Target, flagellar basal body rod protein FlgB from Planctomycetota: MIQDNTVIHLLESAMQAEGLRQRAIASNVANMNTEGYRRIDVNFEMELKKAMGKGEDINPDKIKMEFYQPQNTPINEHGSDVSLDTELGKMVENSLRHRAYMSLLKKKYQQMDSAIKLQY

Starting nanobody, numbered sequentially along the chain: QWQLVESGGGLVQAGGSLRLSCTASGFIFDDAVIAWYRQTAGNEREWVAFIQSPSVLMYAKSVKGRFTISRDNAKNTVYLQMNSLKPEDTAVYYCATFGVDENGNNYQHWGQGTPVTVSS

Structure prediction before any mutation:
């Protein structure tokens, strides 16, 4: 069972991952015509899934976020595996996720702030 | 129903300037990525620039430093300011938006295009 402060830290980590993903998308777009270029992505969700699979309490601060190359898309006529249309769609998805995490995090802080004020 | 409409194209001498507009209707504009492409006869469309926000934008190498992309959310409009125009900038200019739906399918919407001719 995930506790409230763990949820807050997961949301903070998820927002950080979306920030890194924005940079990955920018690099992919800048190199879509670079022969031999392979697109990068952020591994946060994979590392979170591994941590959950161990059955241990999750410490979001110990989840390392790194760029990796999925190598799961076709090579185009320019020698890269980047599709601009797909990257721009991922950019919209990235923005929507970041906004959703931020909204949820704001609500959790408001709940925690109300509980602190009632303690005394 | 959604629609993208380009305007502002025309004939201009080399070294001159034009400002293209892309006006959107029928969808939520806030997180949309709007991209400009251009196409000459017999060739594939070439990406020119995209914008999501004043801090999330990018230019193709061939136009960087000469073109400026911006957006006015109050008017649901993206602008492409084209300065120092060259004859090789002659093309039909299209705006487009892209996304990934809830099932993971890519989608795209295109305008009808606005022709730009740059004479020597």

All structures here are computed, so every effect on binding is a prediction rather than a measurement.

## Mutant 1

The starting binder has no reliable pose, so its Asp31 (CDR1) and Phe50 (CDR2) have no assignable contacts. What does p.Asp31Asn/p.Phe50Tyr do?

Prediction: The pair is predicted to diminish binding, and the starting design remains the parent. Removing a charge and adding a ring hydroxyl leaves the pose unsettled, so contacts offer no explanation.

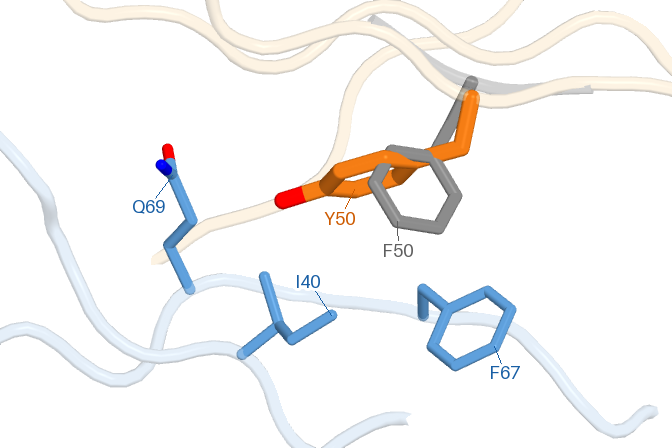
p.Phe50Tyr near target Ile40, Phe67 and Gln69, with the parent overlaid on the mutant's pose (old side chain gray, new orange, target residues blue). Here and below, any dashes link polar atoms that lie close in one sampled model; some don't hold up in repeat predictions, and the text doesn't count them.

## Mutant 2

With the partners of binder Phe50 still unknown, what follows from enlarging its ring through p.Phe50Trp?

Prediction: Binding is predicted to diminish, so the parent stays. This mutant cannot be placed reliably either, which leaves the cause open.

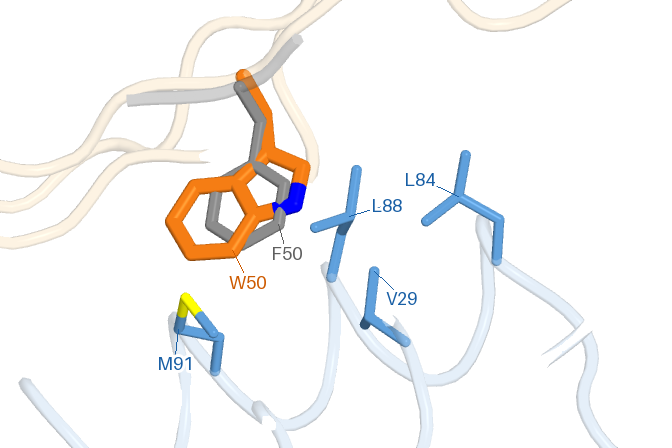
p.Phe50Trp with target Val29, Leu84, Leu88 and Met91.

## Mutant 3

Binder Asp31 likewise has no established partner. What if p.Asp31Leu makes this CDR1 position hydrophobic?

Prediction: The mutation is predicted to boost binding, and this mutant becomes the parent. A credible pose emerges, with Leu31 against target Ser95, Leu96 and Arg99. Leucine probably suits the nonpolar surface formed by the target's leucine and the stem of its arginine.

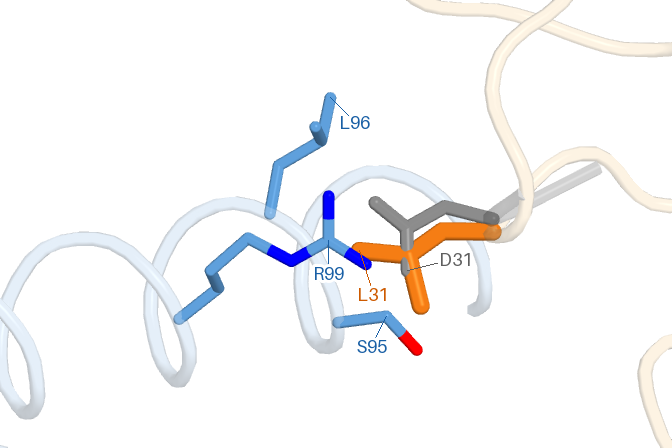
p.Asp31Leu with target Ser95, Leu96 and Arg99.

## Mutant 4

In CDR2, Gln52 and Val56 both rest on target Met91, and Gln52 hydrogen-bonds to target Ser95. How does p.Gln52Ile/p.Val56His fare?

Prediction: It is predicted to diminish binding sharply and is dropped. The pose becomes uncertain again. Isoleucine cannot supply glutamine's hydrogen bond, and histidine may fit poorly against the methionine, but the two effects cannot be separated.

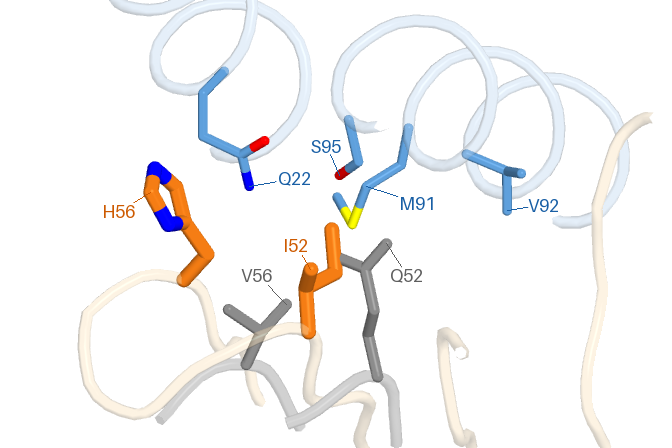
p.Gln52Ile/p.Val56His with target Gln22, Met91, Val92 and Ser95.

## Mutant 5

Gln108 in CDR3 only grazes target Asp85. What is the effect of p.Gln108Lys?

Prediction: A boost in binding is predicted, and the mutation joins the parent. Lys108 lies against target Asp85 and forms a salt bridge with it. A longer, positively charged side chain seems to turn a marginal contact with this acidic residue into a useful one.

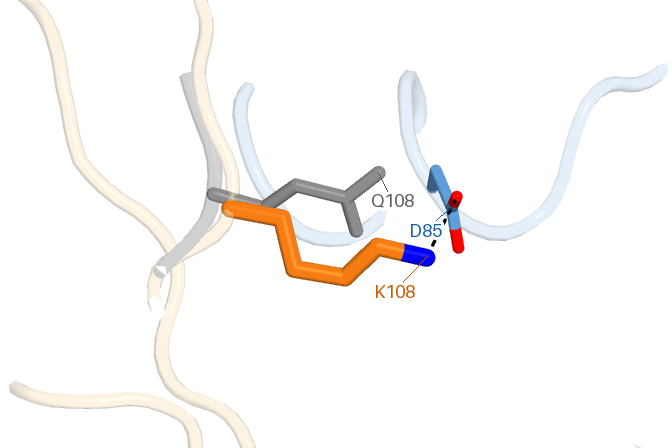
p.Gln108Lys with target Asp85.

## Mutant 6

Binder Phe50 sits against target Val29, Leu88 and Met91, while binder Lys108 pairs with target Asp85. What does p.Phe50Val/p.Lys108His do?

Prediction: Together they are predicted to diminish binding greatly, and neither is kept. No dependable pose remains. Valine has less reach than phenylalanine, and histidine is shorter than lysine and mostly neutral, so either the hydrophobic packing or the salt bridge could be failing.

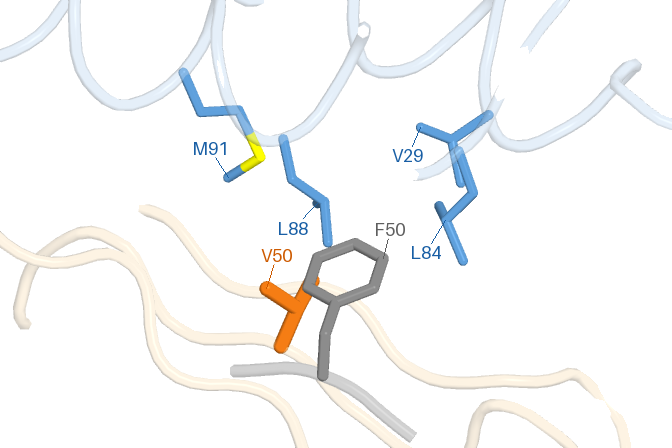
p.Phe50Val with target Val29, Leu84, Leu88 and Met91.

## Mutant 7

The ring of Phe98 in CDR3 contacts target Asp85 and Leu88. What happens with p.Phe98Val?

Prediction: Binding is predicted to diminish steeply, so Phe98 stays. Val98 still meets target Leu88 but no longer packs against Asp85. Hydrophobicity alone appears insufficient, as the side chain probably needs the size to span neighboring turns of the target helix.

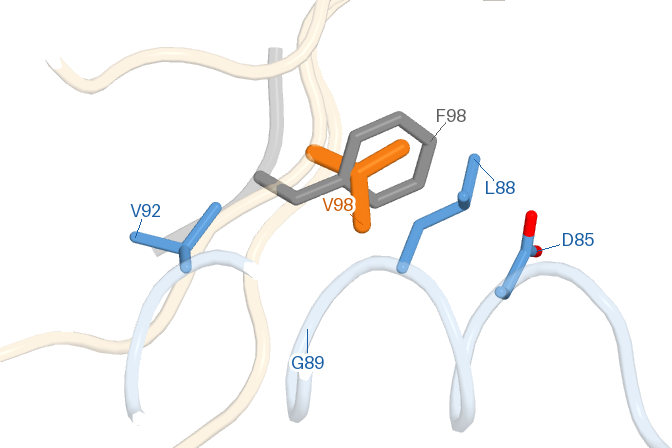
p.Phe98Val with target Asp85, Leu88, Gly89 and Val92.

## Mutant 8

What does p.Phe50Val do alone, replacing the binder ring that touches target Val29, Leu88 and Met91?

Prediction: It is predicted to diminish binding severely and is discarded. The pose is unreliable even with binder Lys108 present, probably because valine leaves the hydrophobic patch underfilled. This mutation could account for mutant 6, although that does not show histidine at binder position 108 to be harmless.

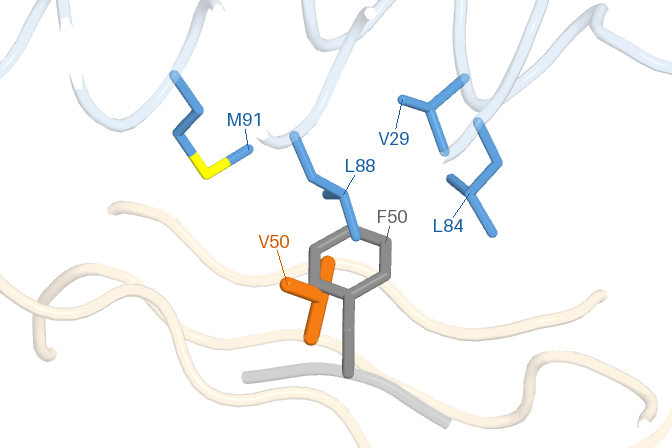
p.Phe50Val beside target Val29, Leu84, Leu88 and Met91.

## Mutant 9

Binder Val56 touches target Met91, and binder Phe98 touches target Asp85 and Leu88. How does the more polar pair p.Val56Asn/p.Phe98Tyr compare?

Prediction: The pair is predicted to boost binding, and both mutations carry forward. Asn56 stays against target Met91, while Tyr98 keeps the ring's contacts and adds a hydrogen bond to target Asp85. Binder Val100 also gains contact with target Leu96. The new hydroxyl is a plausible contributor, but neither mutation is tested alone.

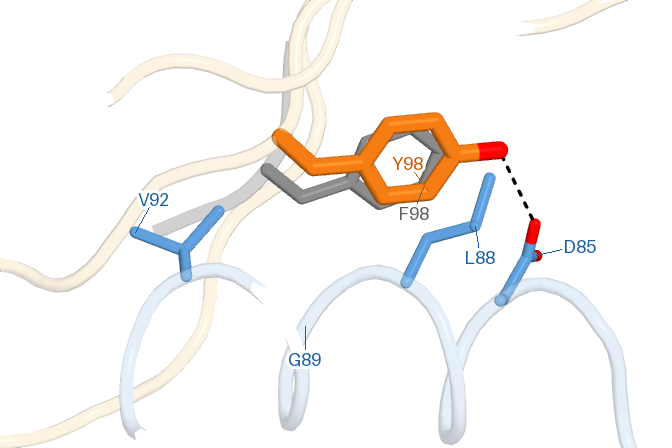
p.Phe98Tyr with target Asp85, Leu88, Gly89 and Val92.

## Mutant 10

Val33 in CDR1 nestles among target Leu88, Met91 and Val92, and binder Gln52 touches target Met91 and hydrogen-bonds to Ser95. What comes of enlarging both with p.Val33Leu/p.Gln52Phe?

Prediction: Diminished binding is predicted, and the parent stands. Leu33 keeps the same partners, and Phe52 lies on target Met91, Val92 and Ser95 without the hydrogen bond. Binder Asp30 loses its salt bridge to target Arg99, and binder Leu31 and Asn56 part from target Leu96 and Met91, respectively. The added bulk may push neighboring residues off the helix.

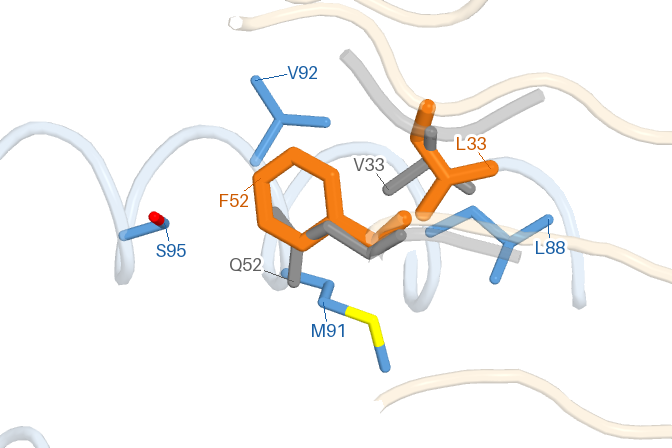
p.Val33Leu/p.Gln52Phe with target Leu88, Met91, Val92 and Ser95.

## Mutant 11

Phe29 in CDR1 has no lasting target contact, and Gly99 in CDR3 just brushes target Val92. What does p.Phe29Ser/p.Gly99Arg do?

Prediction: This mutant is predicted to boost binding and becomes the parent. Ser29 still has no steady partner, binder Arg99 only brushes target Val92, and binder Gln52 and Asn56 cease packing against target Met91. These contacts do not explain the gain, and neither mutation can be credited separately.

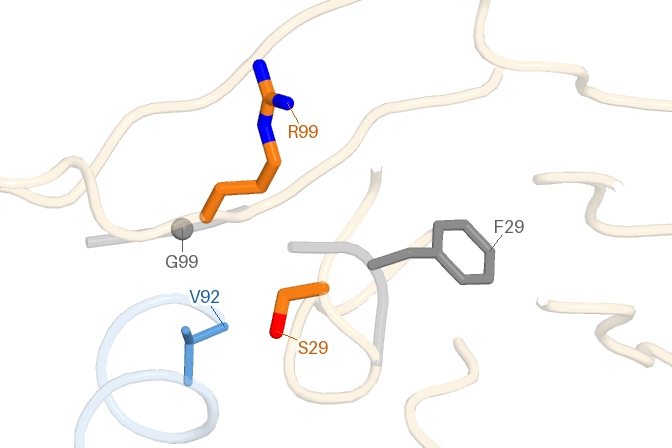
p.Phe29Ser/p.Gly99Arg with target Val92.

## Mutant 12

Asp30 in CDR1 forms a salt bridge with the target's Arg99. What if p.Asp30Trp puts a large aromatic ring there?

Prediction: The change is predicted to diminish binding greatly and is not retained. Trp30 lies against target Arg99, but the salt bridge is gone and binder Leu31 loses contact with that arginine. Ring packing seems a poor substitute for the charge pair here.

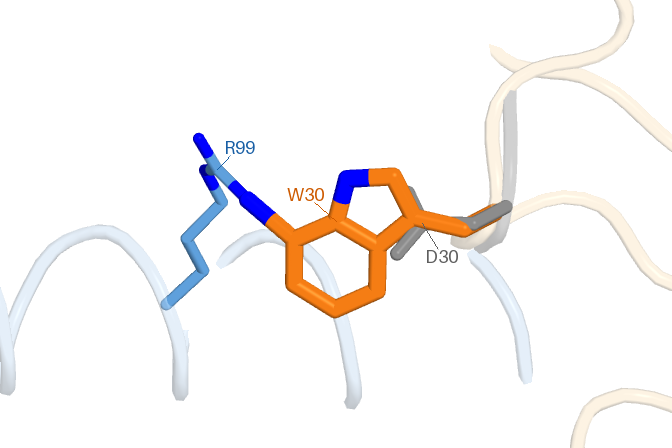
p.Asp30Trp with target Arg99.

## Mutant 13

Ala35 in CDR1 lightly touches target Leu88, and binder Lys108 makes a salt bridge to target Asp85. How does p.Ala35Gln/p.Lys108Asn fare?

Prediction: Binding is predicted to diminish sharply, leaving the parent unchanged. The binder no longer has a trustworthy pose. Asparagine cannot form the salt bridge, and glutamine may crowd a space suited to alanine, so either or both could be responsible.

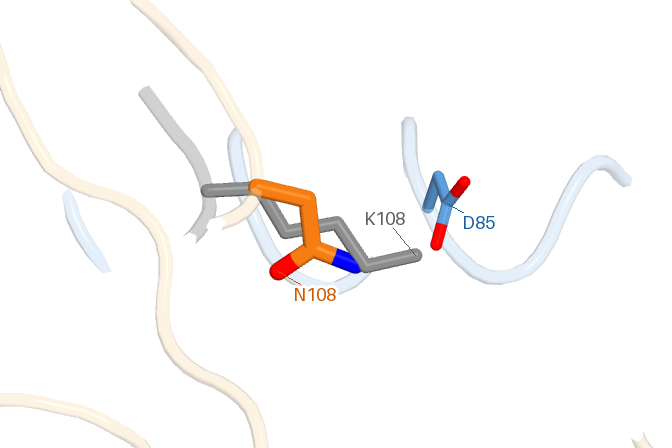
p.Lys108Asn with target Asp85, the mutant overlaid on the parent's pose.

## Mutant 14

Ser53 in CDR2 makes no persistent contact with the target. What is expected of p.Ser53Asn?

Prediction: Predicted binding is essentially unchanged, and the parent keeps serine. Asn53 finds no steady partner either, so exchanging these small polar residues probably leaves the interface undisturbed.

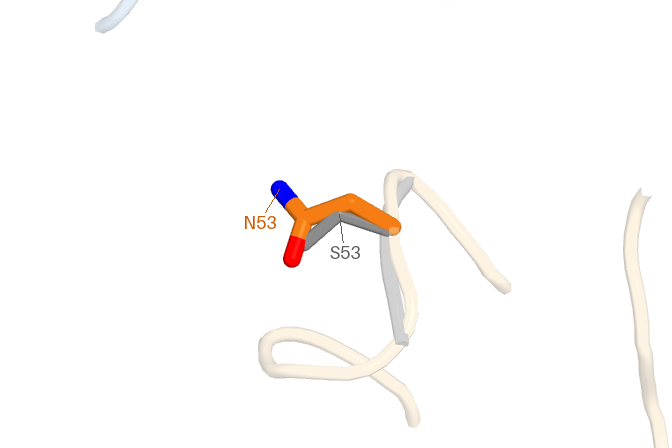
p.Ser53Asn, with no target residue near enough to draw.

## Mutant 15

Ala32 in CDR1 skims target Val92, and binder Phe50 now rests on target Leu88 and Met91. What follows from p.Ala32Gly/p.Phe50Asn?

Prediction: The pair is predicted to diminish binding severely and is dropped. The binder shifts, leaving Gly32 in faint contact with target Gln71, and Asn50 with target Arg38, Ile75 and Gly79. Binder Val33 and Val100 leave target Leu88 and Leu96, respectively, and binder Asn106 loses its hydrogen bond to target Glu93. Removing the ring probably costs a hydrophobic anchor, though glycine may also loosen CDR1.

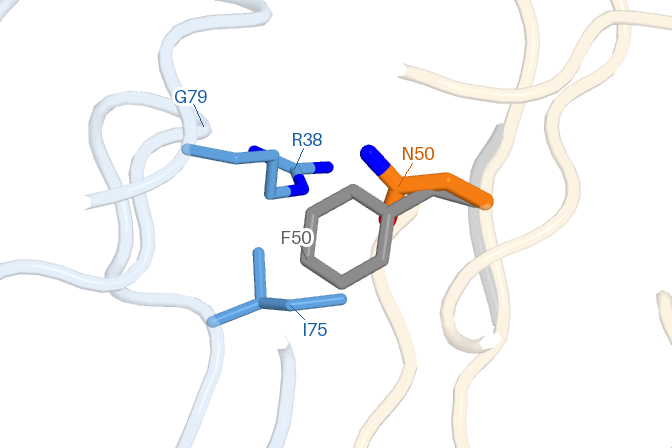
p.Phe50Asn with target Arg38, Ile75 and Gly79, the parent overlaid on the mutant's pose.

## Mutant 16

Binder Phe50 contacts target Leu88 and Met91, while binder Asn56 only grazes target Gln22 and Met91. What does p.Phe50Leu/p.Asn56Gly do?

Prediction: Greatly diminished binding is predicted, so neither mutation is kept. Leu50 retains both partners, and Gly56 grazes only target Gln22. Binder Gln52 gains packing against target Met91 and hydrogen bonds to its backbone and to target Gln22, but binder Leu31 comes away from target Ser95, Leu96 and Arg99. The smaller side chains may let CDR2 settle differently at the expense of CDR1.

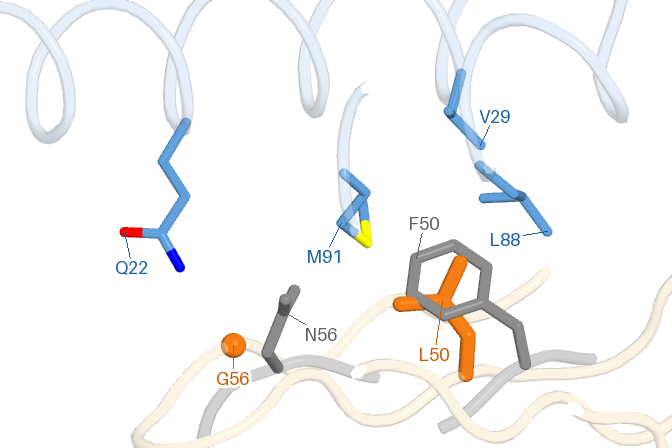
p.Phe50Leu/p.Asn56Gly with target Gln22, Val29, Leu88 and Met91.

## Mutant 17

Binder Asp30 pairs with target Arg99, and Met58 in CDR2 lies across target Ala26, Val29 and Ala30. How does p.Asp30Glu/p.Met58Gln compare?

Prediction: Binding is predicted to stay about level, and the parent is retained. Glu30 preserves the salt bridge. Gln58 keeps contact with target Val29 and trades packing on the alanines for a hydrogen bond to the backbone of target Ala26, while binder Gln52 regains target Met91. The gains and losses may roughly cancel.

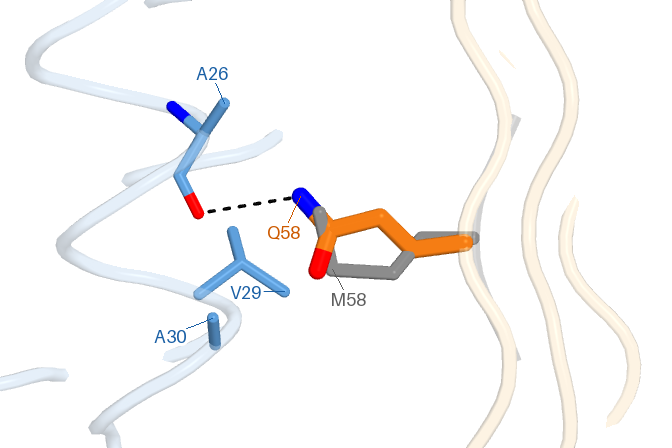
p.Met58Gln with target Ala26, Val29 and Ala30.

## Mutant 18

Binder Gln52 hydrogen-bonds to target Ser95. What happens when p.Gln52Thr substitutes a shorter polar side chain?

Prediction: The mutation is predicted to diminish binding steeply, so glutamine stays. Thr52 makes only slight contact with target Met91, the hydrogen bond disappears, and binder Asn106 stops packing against target Glu93. Threonine can form hydrogen bonds but probably lacks the reach for this one.

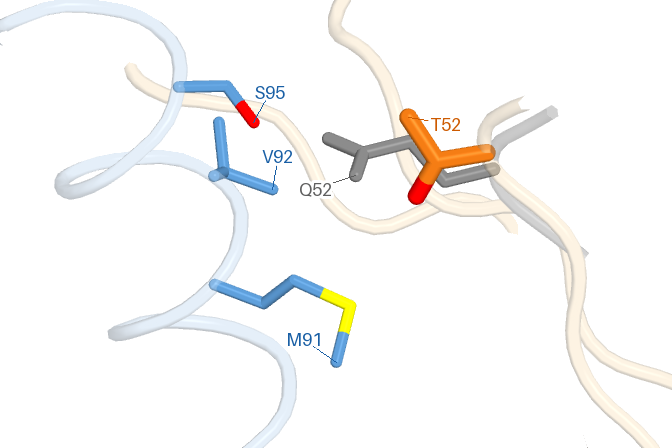
p.Gln52Thr with target Met91, Val92 and Ser95.

## The final design

The best design is mutant 11, which carries p.Phe29Ser/p.Asp31Leu/p.Val56Asn/p.Phe98Tyr/p.Gly99Arg/p.Gln108Lys relative to the start. Together these mutations are predicted to boost binding greatly, and the interface is modeled with confidence.

Final sequence: QWQLVESGGGLVQAGGSLRLSCTASGFISDLAVIAWYRQTAGNEREWVAFIQSPSNLMYAKSVKGRFTISRDNAKNTVYLQMNSLKPEDTAVYYCATYRVDENGNNYKHWGQGTPVTVSS

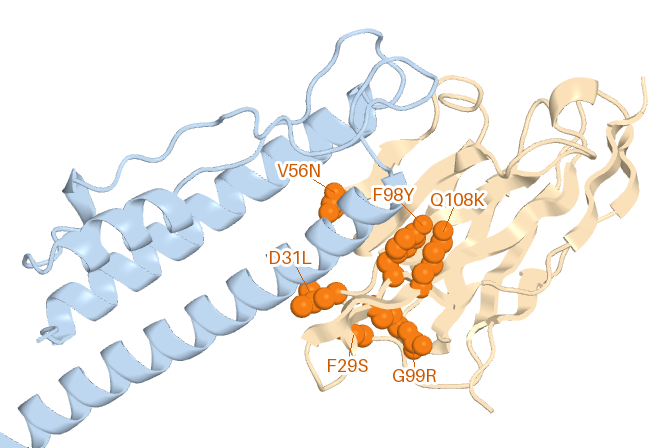
The final complex, with the target pale blue, the binder pale orange and side chains that differ from the start as orange spheres.

## What the target wants

The predictions favor a closely fitted hydrophobic core over the target's helical Leu88, Met91 and Val92, supplied by binder Val33, Phe50 and an aromatic ring at position 98. Binder Leu31 and Val100 extend the nonpolar contact to target Leu96. Binder Met58 covers the helix around target Val29, where glutamine also appears tolerated. Framework Tyr37 and Trp47 meet target Leu84, though no mutant tests them.

Around this core, the predictions favor matched polar partners. Target Asp85 takes a salt bridge from binder Lys108 and hydrogen bonds from binder Tyr37 and Tyr98. Target Arg99 suits an acidic residue at binder position 30, target Ser95 suits the long amide of binder Gln52, and target Glu93 hydrogen-bonds to binder Asn106.

On the binder, the predictions argue against shrinking the ring at 98, removing the charge at 30 or 108, and replacing Phe50 or Gln52. Every mutant containing such a change is predicted to diminish binding, even when the new side chain still touches the same target residues.